# Mutations in a minibinder against an HMA domain-containing protein

The binder covers a largely helical surface of an HMA domain-containing protein from Candidatus Roizmanbacteria. The site includes a cysteine-bearing loop, the helix that follows it and a neighboring patch of proline and aromatic side chains.

Target sequence: MVKQLFHVSGIMCGACAYTIQKHFKHLKGVRGASVDFTKKEVVLEYDERKLNQAKIIQSLTPFGYTLQK

Starting binder, 93 residues: SENSPVLKREDFIEMLHALYRSAAGKKATMSKKDIRRLVEEVAGKKERVSKREIRRAARRLARLVPAISRAMVRKTVKNAVTYGRIAAALENQ

Co-folded model of the target and the binder:
Amino acid sequence: MVKQLFHVSGIMCGACAYTIQKHFKHLKGVRGASVDFTKKEVVLEYDERKLNQAKIIQSLTPFGYTLQK
Amino acid sequence: SENSPVLKREDFIEMLHALYRSAAGKKATMSKKDIRRLVEEVAGKKERVSKREIRRAARRLARLVPAISRAMVRKTVKNAVTYGRIAAALENQ
Repeated sequence: MVKQLFHVSGIMCGACAYTIQKHFKHLKGVRGASVDFTKKEVVLEYDERKLNQAKIIQSLTPFGYTLQK
Repeated sequence: SENSPVLKREDFIEMLHALYRSAAGKKATMSKKDIRRLVEEVAGKKERVSKREIRRAARRLARLVPAISRAMVRKTVKNAVTYGRIAAALENQ
């Protein structure tokens, strides 16, 4: 399990933050996800055998959000 | 199509409530039950809502809550539909 903080751009309201959190909790390999729309931060706890940073970042492409380490 | 069911109504209620809470802040007077009633007035009690119903409910809420901008509505609708489609695909595999 790896716990990592990402910086996210494109969040403008609580609906965005809720949707991103719901999306990540729905992914295989994610143990925990929290999104702070005020700080524009996402904290993920995930199984590094199932996911990596590139896949996590790519999963948000359909939503139009940009993630950075 | 815009009339095709795309997102679980319960998930949309949570998304719309989150939109409301973030926009209204300390002035928030509507409960999640009020958000549910608004969604049910637009879409009934069916398990899933369509893009058209999502847009109508979000726009109706924005008319009641001035802090909700048109940009927030557009983003909420896009994200709700995107999530609904992805979640449905994963559940059907």

All structures and binding outcomes here are computed predictions, and none has been measured.

Initially, binder helix 1 lies against target C13, G14, Y18, K22 and F37, while helix 4 runs from target M12 past Y65, F63 and P62 to H26. Mutation names always refer to the binder. Each variant is built on and compared with the template, the best design up to that point.

## M15F/L90V

The M15F/L90V variant is predicted to bind less strongly than the template, which is retained. In helix 1, F15 keeps the methionine's contact with target Y18 and adds K22. In helix 4, the shorter V90 gives up the leucine's contact with target H26. Either that loss or a poor fit of the rigid ring could be responsible.

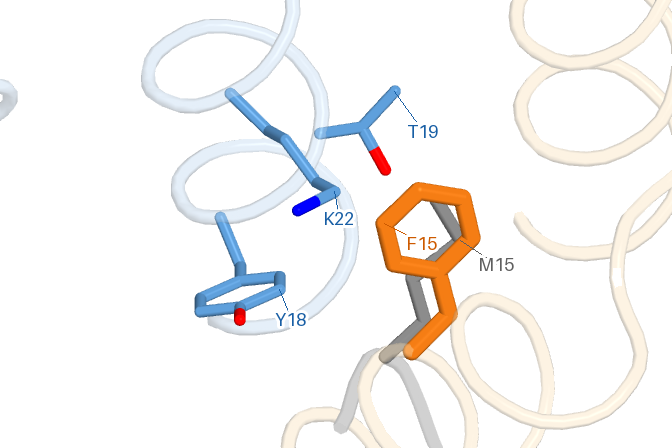
M15F beside target Y18, T19 and K22, with the old side chain in gray, the new one in orange and target residues in blue. Throughout, dashed lines are the polar contacts of just the one model drawn; only those that persist from model to model count as bonds in the text.

## K51A/A87M

K51A/A87M is a probable improvement in predicted binding and becomes the template. Position 51, in helix 3, has no persistent target contact as either residue. In helix 4, A87 only grazes target H26, whereas the longer M87 packs against it. Binder K75 also gains a hydrogen bond to the target F63 backbone, while I86 loses target P62. Better coverage of the histidine ring is a plausible cause, although neither mutation is tested alone.

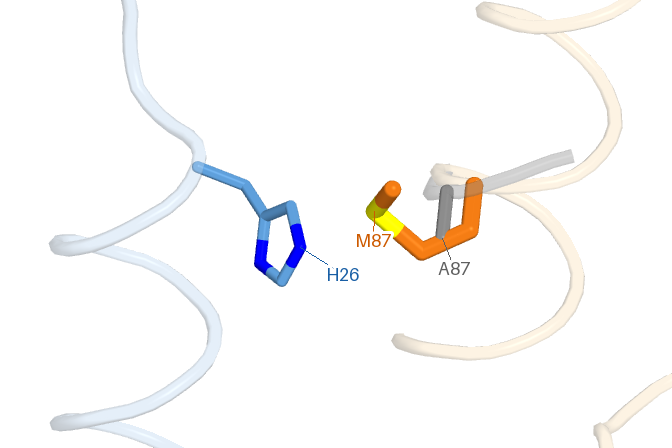
A87M beside target H26.

## M15F/A18M

With M15F/A18M, the binder likely falls below the template in predicted affinity, and both mutations are dropped. F15 extends from target Y18 to T19 and K22, and M18 trades the alanine's contact with target G14 for A15 and Y18. Binder Y83 gains target T19, but binder L19, S22 and A71 lose target C13, F37 and M12, respectively. The added bulk in helix 1 may lift the binder off these loop residues.

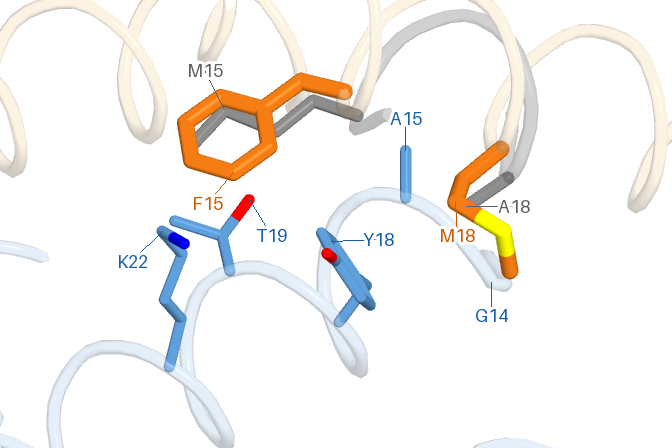
M15F and A18M with target G14, A15, Y18, T19 and K22.

## A18E/M87Q

Modelled binding after A18E/M87Q moves neither up nor down, so the template stands. E18 contacts target Y18 in place of G14, and Q87 rests on target H26 as the methionine does. Binder Y83 gains target T19, while K75 loses its backbone hydrogen bond. Glutamine appears long enough to stand in for methionine, though opposing effects of the mutations cannot be excluded.

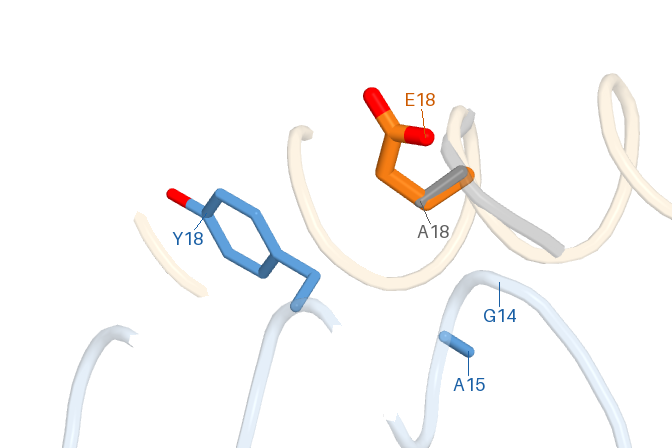
A18E with target G14, A15 and Y18.

## T82I

The T82I variant is expected to bind about as strongly as the template and is not adopted. Both β-branched side chains pack from helix 4 against target P62 and F63, suggesting that this nonpolar patch does not need the threonine hydroxyl. The hydrogen bond from binder K75 to the target F63 backbone disappears without evident cost.

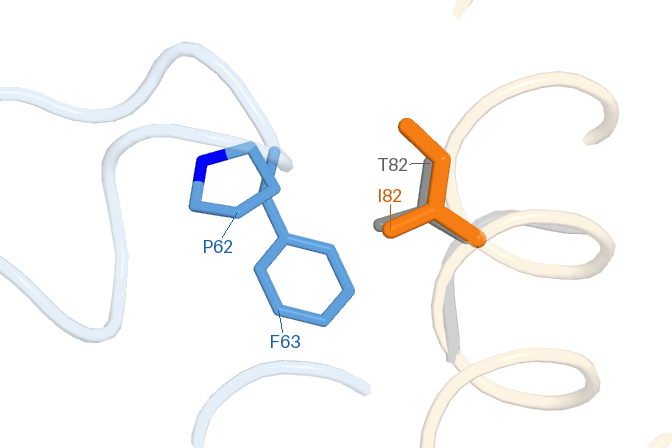
T82I beside target P62 and F63.

## N79D/I86Y

N79D/I86Y probably impairs binding in the model, leaving the template unchanged. In helix 4, D79 keeps the asparagine's contacts with target T19 and Y65, including the hydrogen bond to Y65, but loses both packing and a backbone hydrogen bond with F63. Y86 contacts target H23 instead of F63, and binder K75 loses target C16. Reduced coverage of the F63 ring may explain the decline.

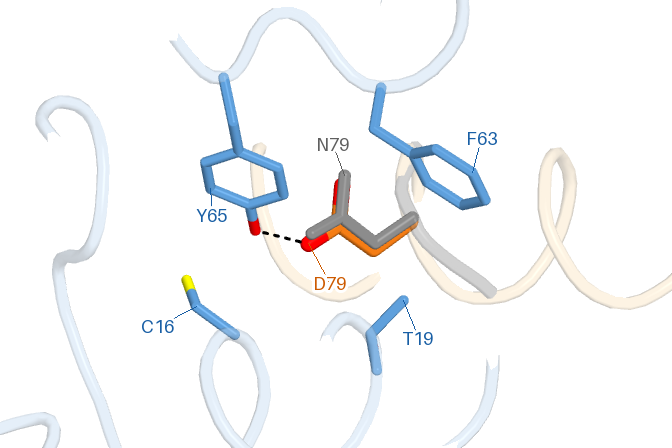
N79D with target C16, T19, F63 and Y65.

## N79D

With N79D alone, the binder likely exceeds the template in predicted affinity and replaces it. D79 packs against target T19, F63 and Y65 and keeps the hydrogen bond to Y65, whose hydroxyl suits a carboxylate acceptor. The asparagine's bond to the F63 backbone is lost. Binder D11 adds packing with target K22, Y83 gains T19, and A18 shifts from G14 to Y18.

A stronger, charged hydrogen bond may account for the gain. The result also implicates I86Y in the preceding decline.

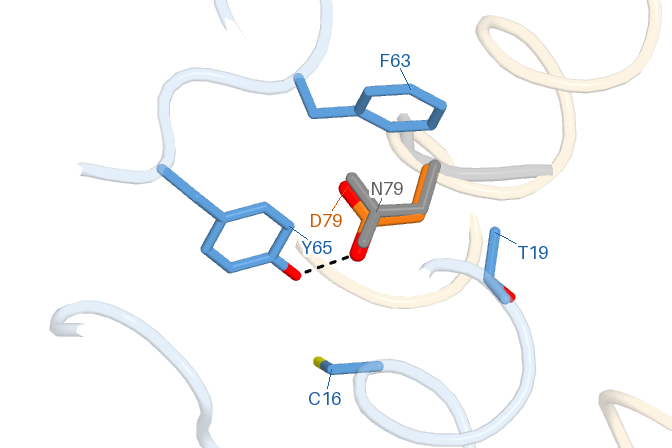
N79D among target C16, T19, F63 and Y65.

## T82V/I86L

Computed binding after T82V/I86L stays level, and the template is kept. V82, close to threonine in shape, holds target P62 and F63, while L86 keeps F63 but loses P62. Small rearrangements elsewhere include binder S22 gaining target C13 and K75 losing C16. The patch seems to accept several medium-sized aliphatic side chains.

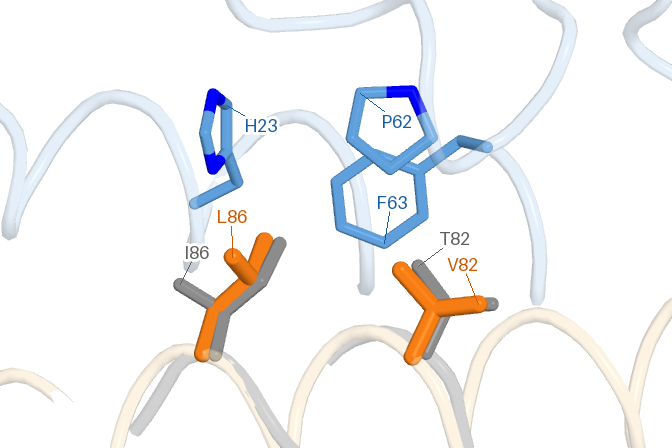
T82V and I86L with target H23, P62 and F63.

## A18T/S22L

The A18T/S22L variant is predicted to bind far less strongly than the template and is discarded. T18 adds target A15 to the alanine's contact with Y18. In helix 1, S22 hydrogen-bonds to the target G14 backbone and touches F37, whereas L22 merely packs against G14. Binder A71 also loses target M12. Covering a polar backbone group with leucine could be costly, but T18 may share responsibility.

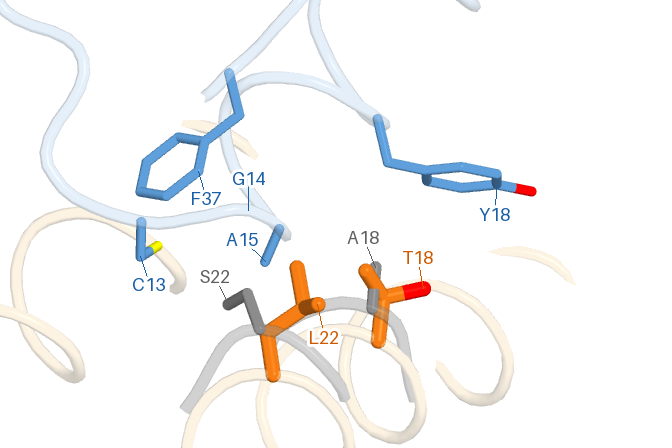
A18T and S22L with target C13, G14, A15, Y18 and F37.

## A71R/D79E

A71R/D79E brings a large probable impairment of predicted binding and is not carried forward. The variant has no reliable modelled placement, so its contacts are unknown. In the template, A71 in helix 4 sits against target M12, where a long, charged arginine may not fit. Glutamate's extra methylene could also disturb the hydrogen bond that D79 makes with target Y65.

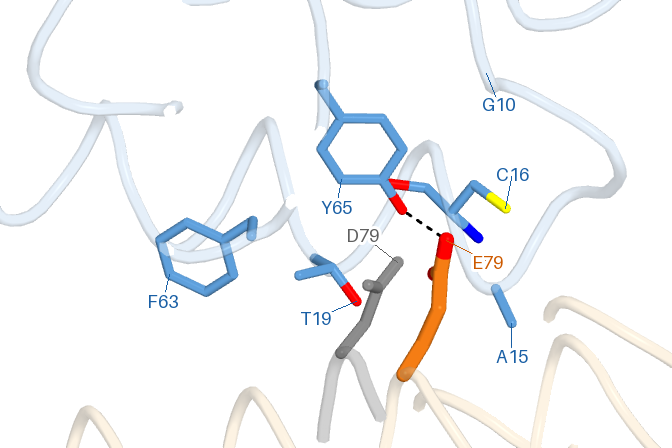
D79E with target A15, C16, T19, F63 and Y65.

## A18Y

With A18Y, the binder likely ranks below the template in predicted affinity, and alanine is retained. The new binder tyrosine packs against the target's own Y18, as the alanine already does, and gains no other partner. The contacts do not explain the decline, although a rigid ring may be hard to accommodate here.

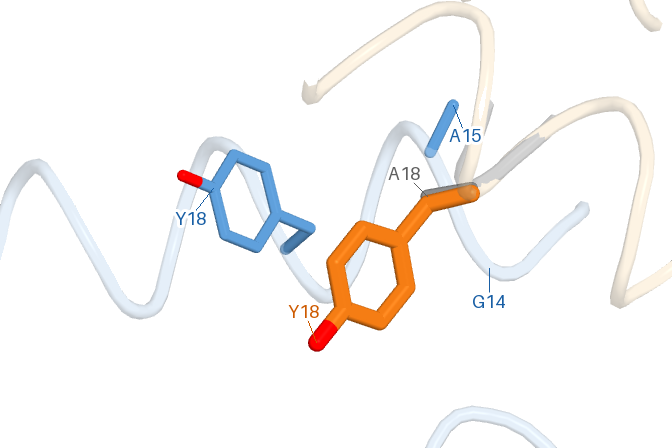
A18Y with target G14, A15 and Y18.

## R48K

Modelled binding after R48K is essentially unchanged, and the template stays. Position 48 lies in a binder loop, where neither side chain makes lasting contact with the target. The exchange also preserves positive charge, consistent with its lack of effect.

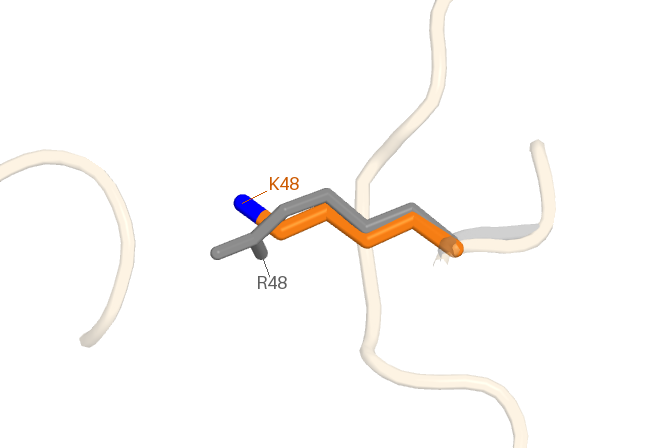
R48K, with no target residue near enough to be drawn.

## M72Q

The M72Q variant is expected to match the template in binding strength and is not adopted. In helix 4, Q72 keeps the methionine's contact with target C13 and adds packing and a backbone hydrogen bond with M12. The new bond may only repay the cost of removing water from the amide.

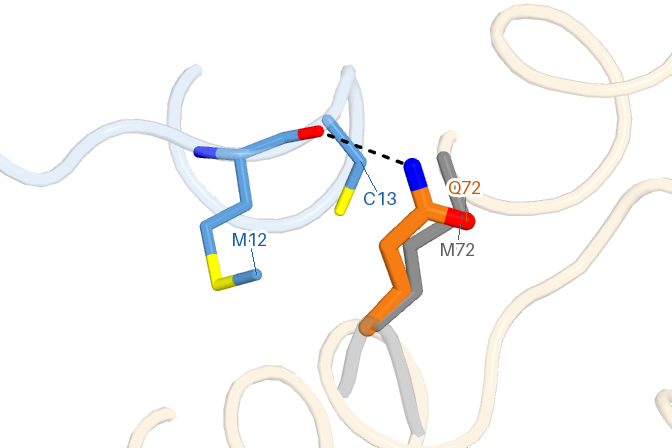
M72Q beside target M12 and C13.

## S22Q/T82I

S22Q/T82I probably causes a large drop in predicted binding, so the template is retained. Q22 preserves the serine's hydrogen bond to the target G14 backbone and its F37 contact, and adds packing against C13 and G14. I82 still covers target P62 and F63. However, binder D11, A18 and A71 lose packing with target K22, Y18 and M12, respectively.

Because T82I alone is neutral on an earlier template, S22Q is the likelier cause. Its longer side chain may keep the hydrogen bond while pushing the surfaces apart.

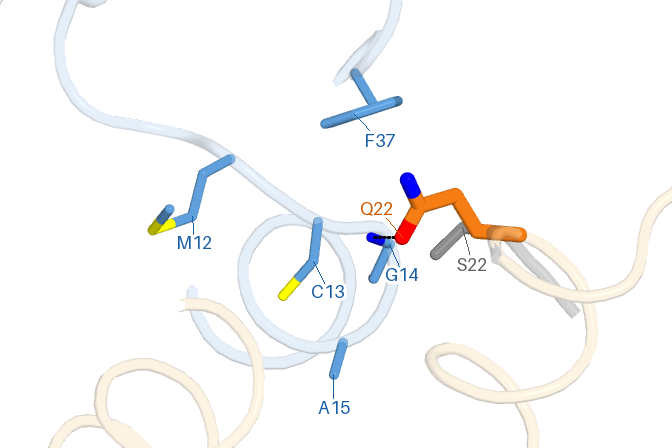
S22Q with target M12, C13, G14, A15 and F37.

## A67G/K75R

With A67G/K75R, the binder likely surpasses the template in predicted affinity, and both mutations are carried forward. Loop position 67 has no sustained target contact before or after. In helix 4, R75 retains the lysine's packing against target M12, C16 and Y65 and its hydrogen bond to the F63 backbone, and adds a hydrogen bond to Y65. Binder L19 also gains target A15. The guanidinium group's ability to bridge acceptors may explain the gain, though a more flexible loop could contribute.

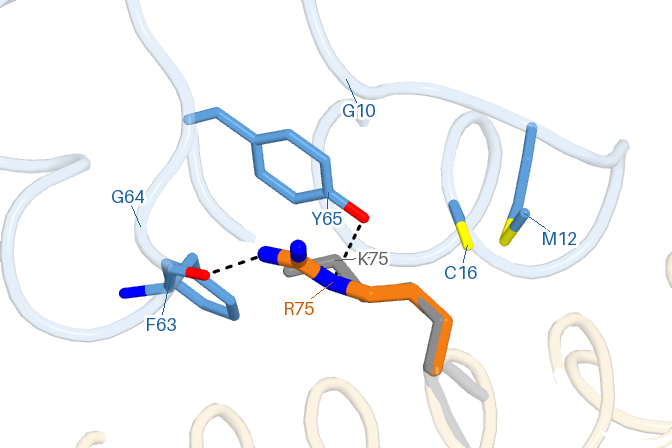
K75R with target M12, C16, F63, G64 and Y65.

## A18L/T82D

Computed binding after A18L/T82D moves sharply downward, and neither mutation is kept. L18 contacts target G14 as well as Y18, while D82 keeps target F63 but loses P62. Binder D11 gains a hydrogen bond to target Y18 but loses packing with K22, and binder L19 and R75 lose target A15 and M12, respectively. Placing a charge against a nonpolar patch is a plausible penalty, as is crowding by the leucine.

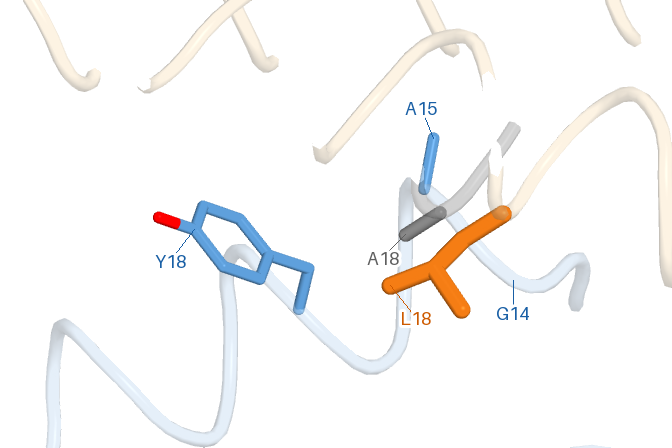
A18L with target G14, A15 and Y18.

## L19R/S22N

The L19R/S22N variant is predicted to bind far more weakly than the template and is discarded. Its position on the target is too uncertain to assign contacts. Arginine introduces charge where L19, in helix 1, packs against target C13 and A15, and asparagine enlarges the side chain facing the target G14 backbone. Either could disrupt the fit.

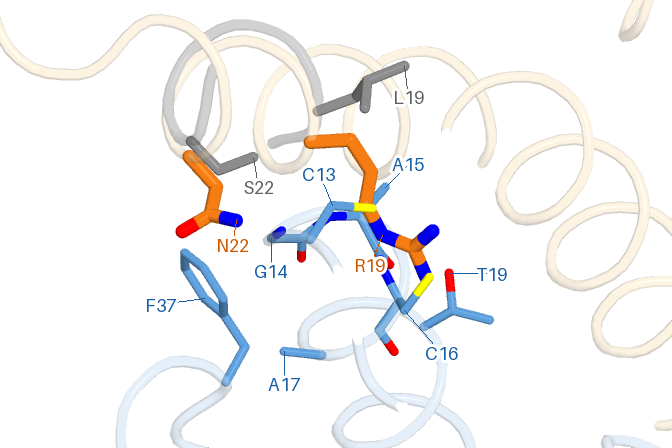
S22N and L19R laid onto the template's pose, with target C13, G14, A15, C16, T19 and F37.

## Final design and interface preferences

The best design carries K51A/A67G/K75R/N79D/A87M. It is predicted to bind far more strongly than the starting binder, with a confidently modelled interface.

Final sequence: SENSPVLKREDFIEMLHALYRSAAGKKATMSKKDIRRLVEEVAGKKERVSAREIRRAARRLARLVPGISRAMVRRTVKDAVTYGRIMAALENQ

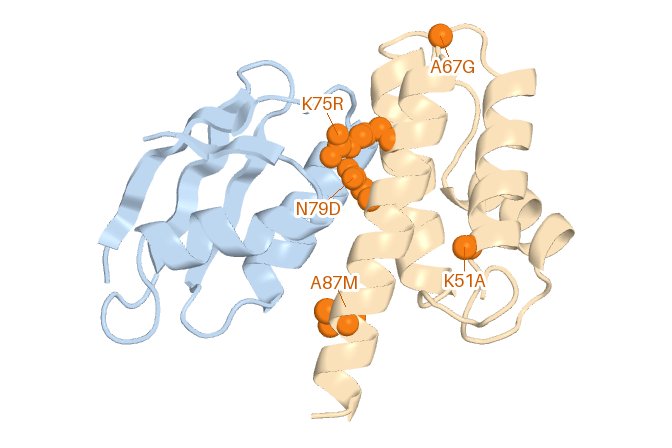
The final complex, with the target in pale blue, the binder in pale orange and side chains that differ from the start as orange spheres.

The predictions favor polar partners for target Y65 on helix 4: aspartate at binder position 79, the only gain traced to a single mutation, and probably arginine at 75. Target P62 and F63 suit medium-sized, uncharged side chains, with threonine, valine or isoleucine at 82 and isoleucine or leucine at 86. Methionine or glutamine at 87 reaches target H26. Binder Y83, never varied, spans target T19, K22, H23, H26 and F63 and hydrogen-bonds to H26.

On helix 1, the predictions favor the original residues. D11 forms a salt bridge with target K22, M15 and A18 lie against target Y18, and L19 covers target C13 and A15. The small S22 bonds to the target G14 backbone, and every variant that enlarges it fares far worse, though each carries a second mutation. Position 18 is less strict, tolerating glutamate alongside M87Q.

The predictions argue against tyrosine at binder position 18 and probably at 86. Phenylalanine at 15, arginine at 19 or 71, glutamate at 79 and aspartate at 82 are also best avoided, with the caveat that they are tested only in pairs.